Researcher: The target is 7,8-dihydroneopterin aldolase from Chitinophagaceae, with the sequence: MRSHFRISLEGLLFHAPHGVYEGEALTGNGFEVDVFLDMDAGVPVSGLEDTVNYVQAYELIRSIMDGRQALLETLCQQIATALEGSFSGLQRLEIRIRKRTPAIPSFSGSVGVALVKSYDA

The starting binder is a nanobody, numbered sequentially along its chain: QWQLVESGGGLVQAGGSLRLSCTASGFTFEILYEGWYRQTAGNEREWVAFIFNNGGTYYADSVKGRFTISRDNAKNTVYLQMNSLKPEDTAVYYCAALVRTGGRGKRYWGQGTPVTVSS

Predicted structure:
């Protein structure tokens, strides 16, 4: 039997000028980000140095989201790269980014990208 | 064996400038990003700035507009130009590199270079 912890940062909200359309760059958009880290449950956690530092993770994500990118896929890739070296026992990383007000007439929903990375031991 | 060697720290008056350097050598795998962290006594290391291998640069709010990170690929060196220094910037500054090993990145650290900003 194998166990894992899922550590999550969910519902992170940003207002940023991402996108390929000129209007998006001028007005910006609302974005929602989720990050999931699946950690091996067999790895001992004995102190603050051994745990996920949520503050540092959030600050990295925010810094990347504050920059301008044409593609949400690029944002996902950069967030994954910034995080993947930071956690022992990381087995899976999932990043979801959703644009809350897409420039699509009469659209009532969200458009987004998810990046999933799996790390075999 | 790999090395990250920092230089350029020292004592400076508030409002002054310093330029830190970090030279990387001996890495046999791709470096995905390089950057700077800093640490004051009794606190965790906090990130300051980093530069991705595609050239994208990112900064902590506390230094944005005052610090600039750059890379000289010919010298395998990353620089941190620190302007308008404040006493609050006093810390040991560490160079860091995220290096791809077996499909995952691992973060490596330099030894640190102290910076003291006097009022």
């Amino acid at each position: 039997m194998r166990s894992h912890f899922r550590i999550s940062l969910e519902g992170l909200l940003f207002h940023a000028p991402h996108g390929v359309y000129e209007g998006e760059a001028l007005t910006g958009n609302g974005f929602e980000v989720d990050v999931f880290l699946d950690m091996d449950a067999g790895v001992p956690v004995s102190g603050l140095e051994d745990t996920v530092n949520y503050v540092q993770a959030y600050e990295l994500i925010r810094s990347i989201m504050d920059g301008r990118q044409a593609l949400l896929e690029t944002l996902c890739q950069q967030i994954a790269t910034a995080l993947e070296g930071s956690f022992s026992g990381l087995q899976r990383l999932e990043i979801r980014i959703r644009k809350r007000t897409p420039a699509i007439p009469s659209f009532s929903g969200s458009v987004g990208v998810a990046l999933v990375k799996s790390y075999d031991a | 064996q790999w090395q990250l060697v920092e230089s350029g720290g020292g004592l400076v008056q508030a409002g002054g400038s310093l330029r830190l350097s970090c030279t990387a050598s001996g890495f046999t795998f791709e470096i995905l990003y390089e950057g700077w962290y800093r640490q004051t006594a009794g606190n965790e290391r906090e990130w300051v700035a980093f530069i991705f291998n595609n050239g994208g640069t990112y900064y902590a709010d506390s230094v944005k507009g005052r610090f600039t990170i750059s890379r000289d690929n010919a010298k395998n060196t990353v620089y941190l130009q620190m302007n308008s220094l404040k006493p609050e910037d006093t810390a040991v500054y560490y160079c860091a590199a995220l290096v791809r090993t077996g499909g995952r990145g691992k973060r490596y650290w330099g030894q640190g270079t102290p910076v003291t900003v006097s009022s």

Where does it sit?

Modeller: On a largely helical surface, where target Leu60, Ile64, Thr81 and Ala82 offer nonpolar contacts among polar neighbors. All structures and outcomes here are computed predictions, not measurements.

Researcher: What do G56N, R104A and R107Q do together?

Modeller: Predicted binding is stronger, and this mutant becomes the parent. In CDR2, Asn56 adds a hydrogen bond to target Gln78. In CDR3, Ala104 loses arginine's contacts with target Leu90 but keeps Tyr119, while position 107 moves its hydrogen bond from target Ser86 to the Gly85 backbone. No single mutation can take the credit.

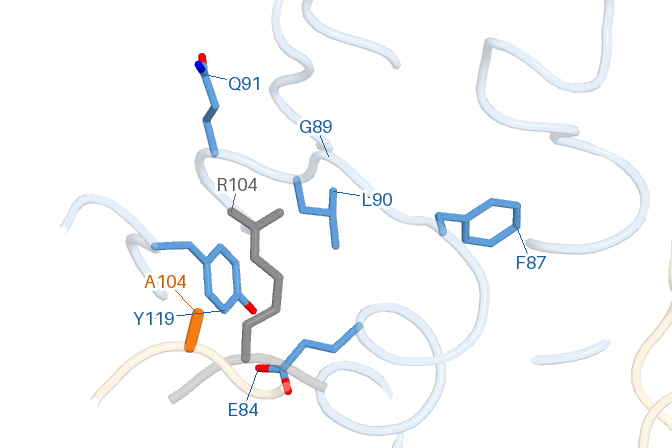
R104A near target Leu90 and Tyr119, with the old side chain gray, the new one orange and target residues blue. Throughout, dashed lines are the polar contacts of just the one model drawn; the description keeps to bonds found in a majority of the models.

Researcher: And L32N, F50V and Q107L?

Modeller: The mutant ranks lower. CDR1 position 32 loses its faint contacts, and CDR2 Val50 only grazes target Leu60, where phenylalanine lay against Leu60 and Ala82. Leu107 cannot make glutamine's hydrogen bond to target Gly85. Any of these losses could contribute.

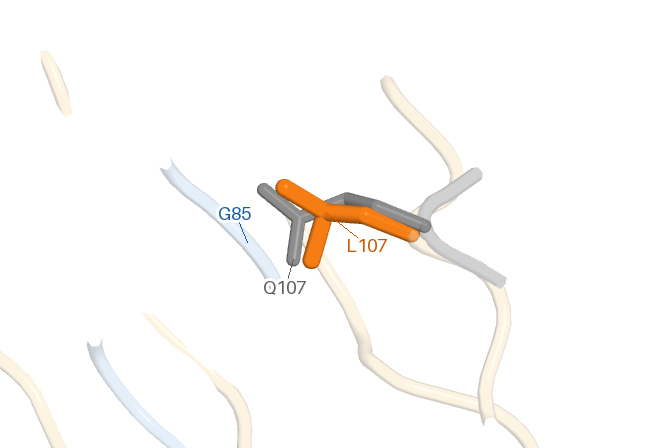
Q107L beside target Gly85.

Researcher: What about T101V alone?

Modeller: Predicted binding is much weaker, with no reliable placement of the nanobody. Thr101 in CDR3 has no lasting target contact, so the contacts don't explain this.

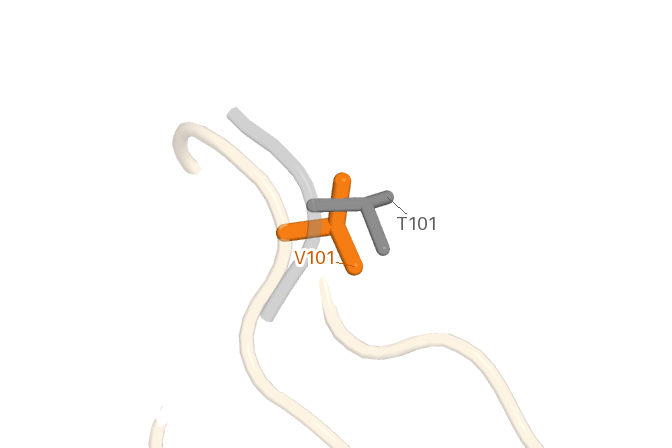
T101V, with no target residue close enough to draw.

Researcher: How about Y33L, N54D and L98V?

Modeller: The combination is computed to be favorable and is kept. CDR1 Leu33 rests against target Thr81 and Ala82, where tyrosine met Thr81 and Gly85. CDR2 Asp54 preserves a hydrogen bond to target Gln78, although binder Asn56 loses its own. CDR3 Val98 keeps target Thr81 but leaves Glu84. The backbones of binder Gly103 and Gly105 gain hydrogen bonds to target Lys117 and Glu84, respectively, so the smaller side chains may let CDR3 settle.

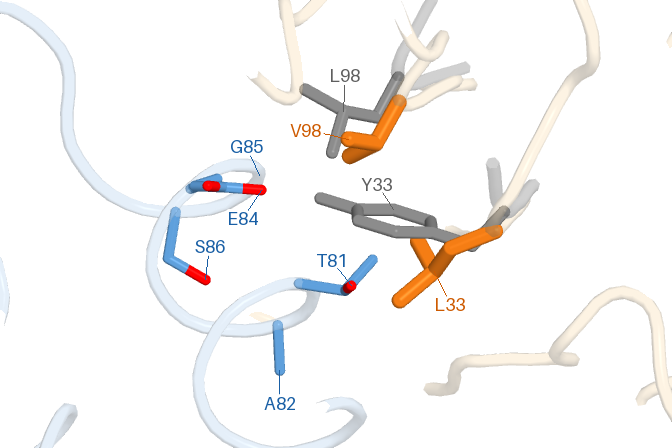
Y33L and L98V near target Thr81, Ala82, Glu84 and Gly85.

Researcher: What does F52S do?

Modeller: It ranks far lower, and the complex becomes uncertain. Phe52 in CDR2 lies against target Ile64, Gln78 and Thr81, a surface that small, polar serine probably cannot cover.

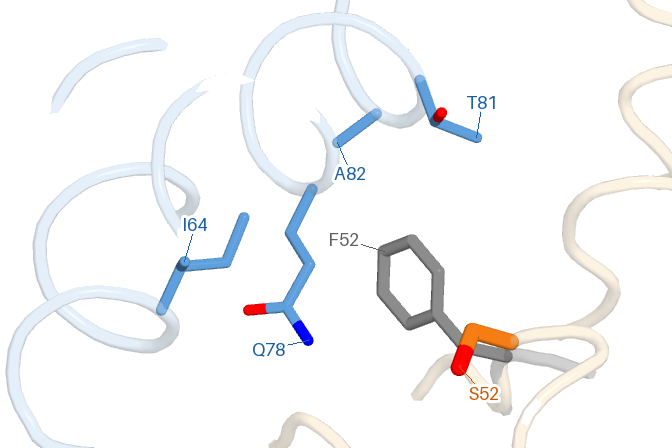
F52S near target Ile64, Gln78 and Thr81.

Researcher: And R100H?

Modeller: It ranks higher and is carried forward. Neither side chain at this CDR3 position steadily touches the target. Binder Gln107 gains a hydrogen bond to target Ser88, so the benefit may be indirect.

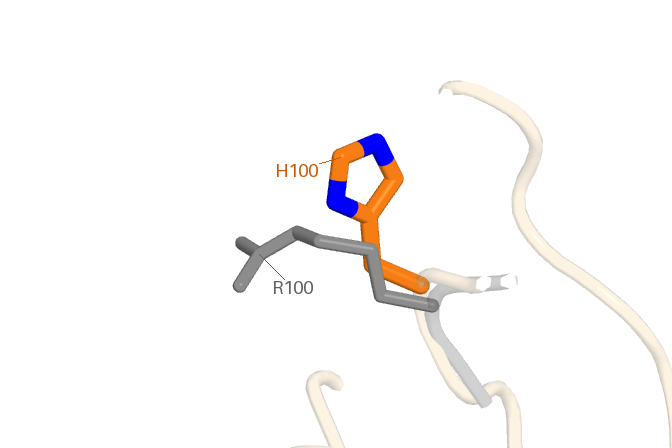
R100H, with no target residue within drawing range.

Researcher: What happens with A104R, G105V and Q107L?

Modeller: These CDR3 mutations are computed to be highly unfavorable together, leaving no dependable pose. In the parent, Ala104 touches target Tyr119, Gly105 bonds to target Glu84, and Gln107 hydrogen-bonds to target Ser88 and the Glu84 and Phe87 backbones. Leucine lacks the amide for those bonds, and valine may restrict the loop.

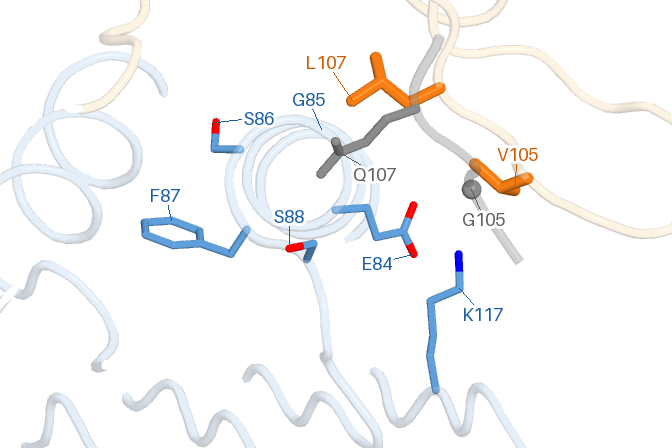
Q107L and G105V near target Glu84, Phe87 and Ser88.

Researcher: And G105N with Q107L?

Modeller: Predicted binding is far weaker. Asn105 hydrogen-bonds to target Glu84 in place of glycine's backbone bond, while Leu107 touches target Gly85 without any of glutamine's hydrogen bonds. Binder Ala104 also leaves target Tyr119. Either mutation could be responsible.

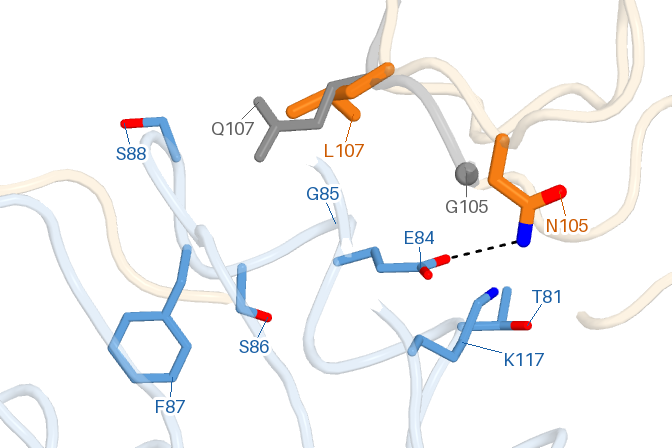
Q107L and G105N near target Glu84, Gly85 and Ser88.

Researcher: How does F50I with T101V fare?

Modeller: It ranks higher and becomes the parent. Ile50 only brushes target Leu60 and Ala82, which phenylalanine covered more fully, and Val101 makes no steady contact, so the gain is unexplained. T101V was very unfavorable alone in an earlier parent, suggesting that its effect depends on context.

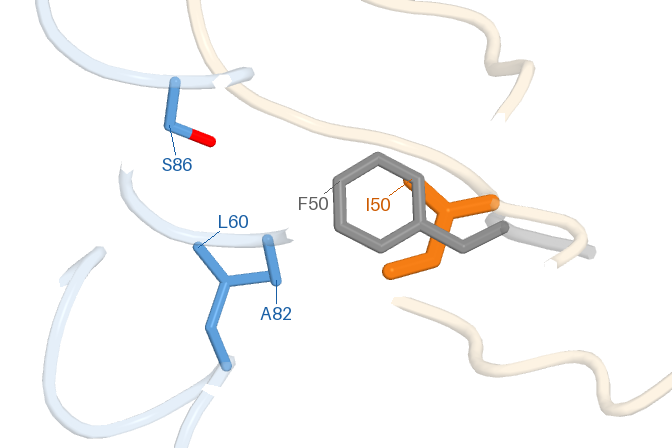
F50I near target Leu60, Ala82 and Ser86.

Researcher: What about L33E, F52W and Q107R?

Modeller: That mutant ranks much lower and cannot be placed reliably. Glutamate puts a charge where Leu33 meets target Thr81 and Ala82, tryptophan may crowd Phe52's spot by target Ile64, and arginine may not reproduce Gln107's hydrogen bonds. Their effects cannot be separated.

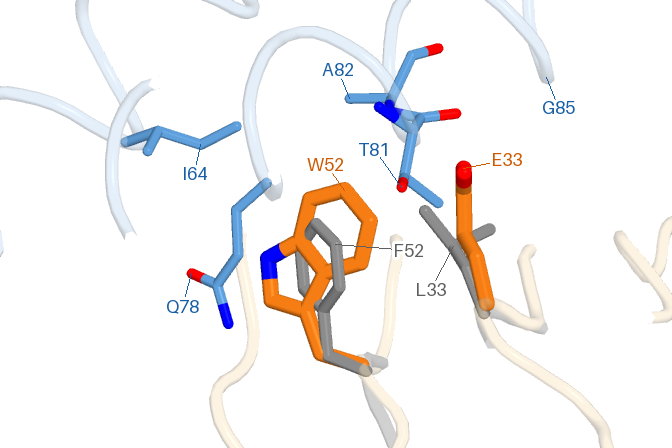
F52W and L33E, laid onto the parent's pose, near target Ile64, Gln78, Thr81 and Ala82.

Researcher: And L32P with L33R?

Modeller: Predicted binding is much weaker, with the pose unresolved. Both CDR1 leucines contact target Thr81, and Leu33 also reaches target Ala82. Proline may distort the loop, and charged arginine probably suits that patch poorly.

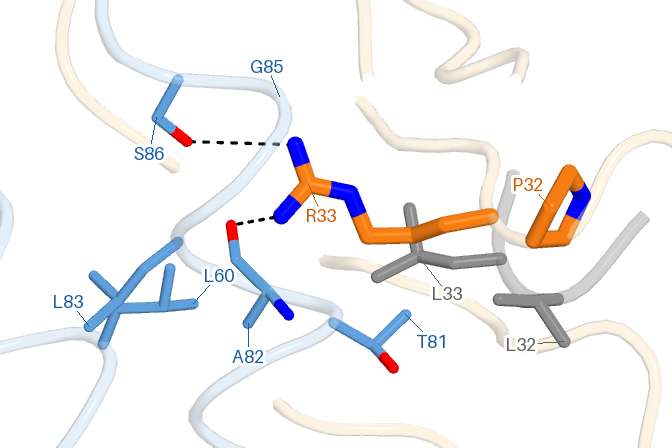
L33R and L32P near target Leu60, Thr81 and Ala82.

Researcher: What do F52I, Y58M and G105R give?

Modeller: A far lower rank, and no trustworthy complex. CDR2 loses both aromatic rings that meet target Ile64, with Tyr58 also covering target Ser63, while CDR3 loses the glycine at target Glu84. Packing and loop shape could both suffer.

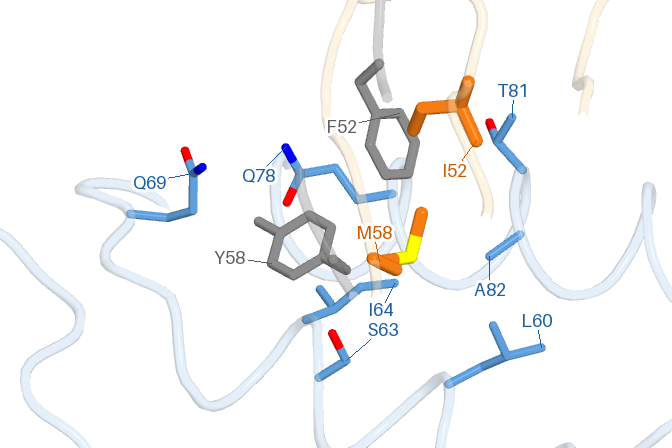
Y58M and F52I near target Ser63, Ile64 and Gln78.

Researcher: How about L32Y and G105S?

Modeller: The pair is computed to be unfavorable. Tyr32 meets target Thr81 more lightly than leucine does. Ser105 hydrogen-bonds to target Glu84 and touches Tyr119, but binder Gly103 and Ala104 lose target Lys117 and Tyr119. Even a small side chain at 105 may displace its neighbors.

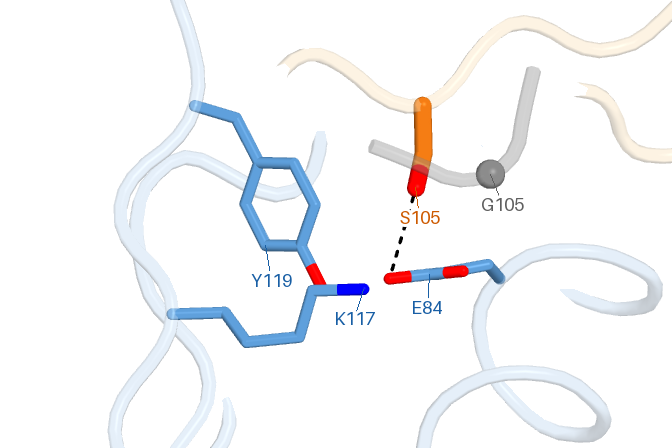
G105S near target Glu84, Lys117 and Tyr119.

Researcher: And G105R by itself?

Modeller: It ranks far lower. Arg105 trades glycine's backbone bond for a salt bridge with target Glu84 and a hydrogen bond to Thr81, but approaches the positive target Lys117. Binder Leu32, Gly103 and Ala104 lose their contacts. The new interactions apparently cannot repay the disturbed fit.

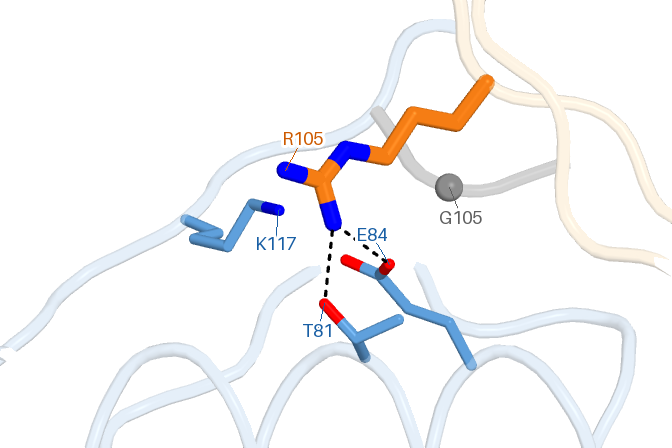
G105R near target Thr81, Glu84 and Lys117.

Researcher: What happens with E34I, A104R and Q107R?

Modeller: Predicted binding is weaker. CDR1 position 34 has no steady contact either way, and Arg104 still touches target Tyr119. Arg107 bonds to the target Gly85 and Ser86 backbones, whereas glutamine reaches those of Glu84, Gly85 and Phe87, plus Ser88. That change may matter, as may binder Gly103 losing target Lys117.

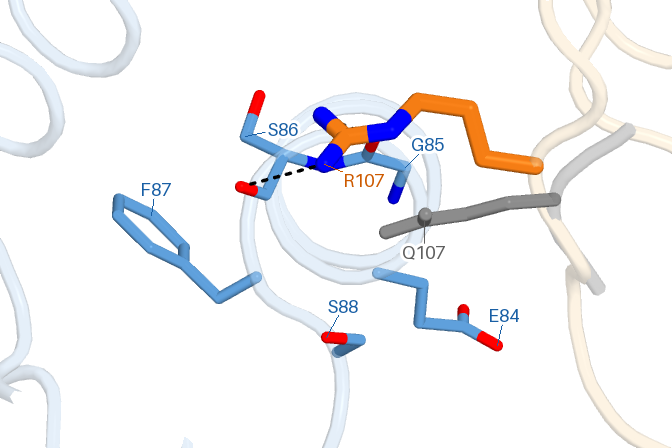
Q107R beside target Glu84 through Ser88.

Researcher: And F52N?

Modeller: It is computed to be strongly unfavorable, with no settled pose. Like serine, polar asparagine probably cannot replace the ring's packing against target Ile64, Gln78 and Thr81.

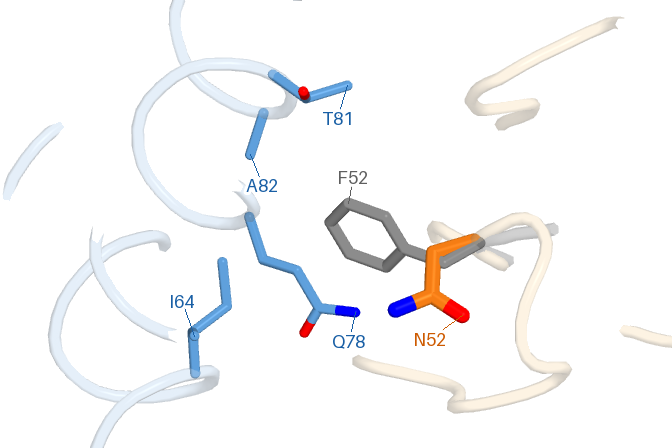
F52N, laid onto the parent's pose, near target Ile64, Gln78 and Thr81.

Researcher: Which design ranks highest overall?

Modeller: The one carrying Y33L, F50I, N54D, G56N, L98V, R100H, T101V, R104A and R107Q. Its predicted binding is far stronger than the starting nanobody's, and its interface is modelled with confidence.

Its sequence is: QWQLVESGGGLVQAGGSLRLSCTASGFTFEILLEGWYRQTAGNEREWVAIIFNDGNTYYADSVKGRFTISRDNAKNTVYLQMNSLKPEDTAVYYCAAVVHVGGAGKQYWGQGTPVTVSS

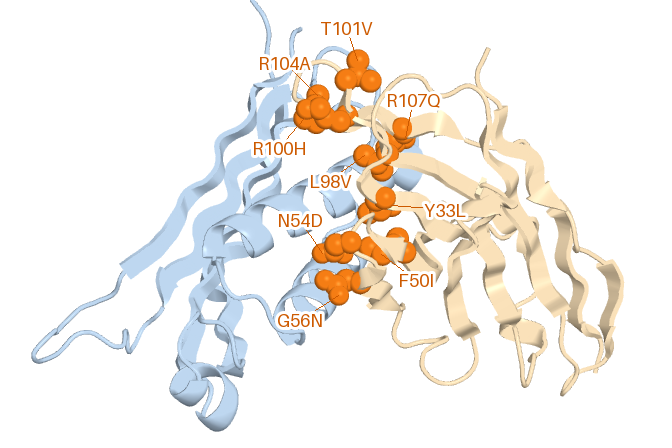
The final complex, with the target pale blue, the binder pale orange and side chains that differ from the start as orange spheres.

Researcher: So what does this target want from a binder?

Modeller: The predictions favor nonpolar packing bordered by hydrogen bonds. Binder Phe52 and Tyr58 cover target Ile64, while aliphatic Leu32, Leu33 and Val98 gather around target Thr81, and binder Asp54 bonds to target Gln78. In CDR3, they favor glycine at 105, with its backbone bonded to target Glu84, and glutamine at 107 reaching target Glu84 through Ser88, although 107 never changes alone.

The framework contributes too, though no mutant tests these contacts: Trp47 lies against target Leu60, Glu44 bonds to target Asn53 and Gln56, and Asp61 pairs with target Arg62.

The clearest things to avoid are small polar residues at 52 and arginine at 105. Combined mutations also argue, less directly, against other side chains at 105, charges at 33, and leucine or arginine at 107.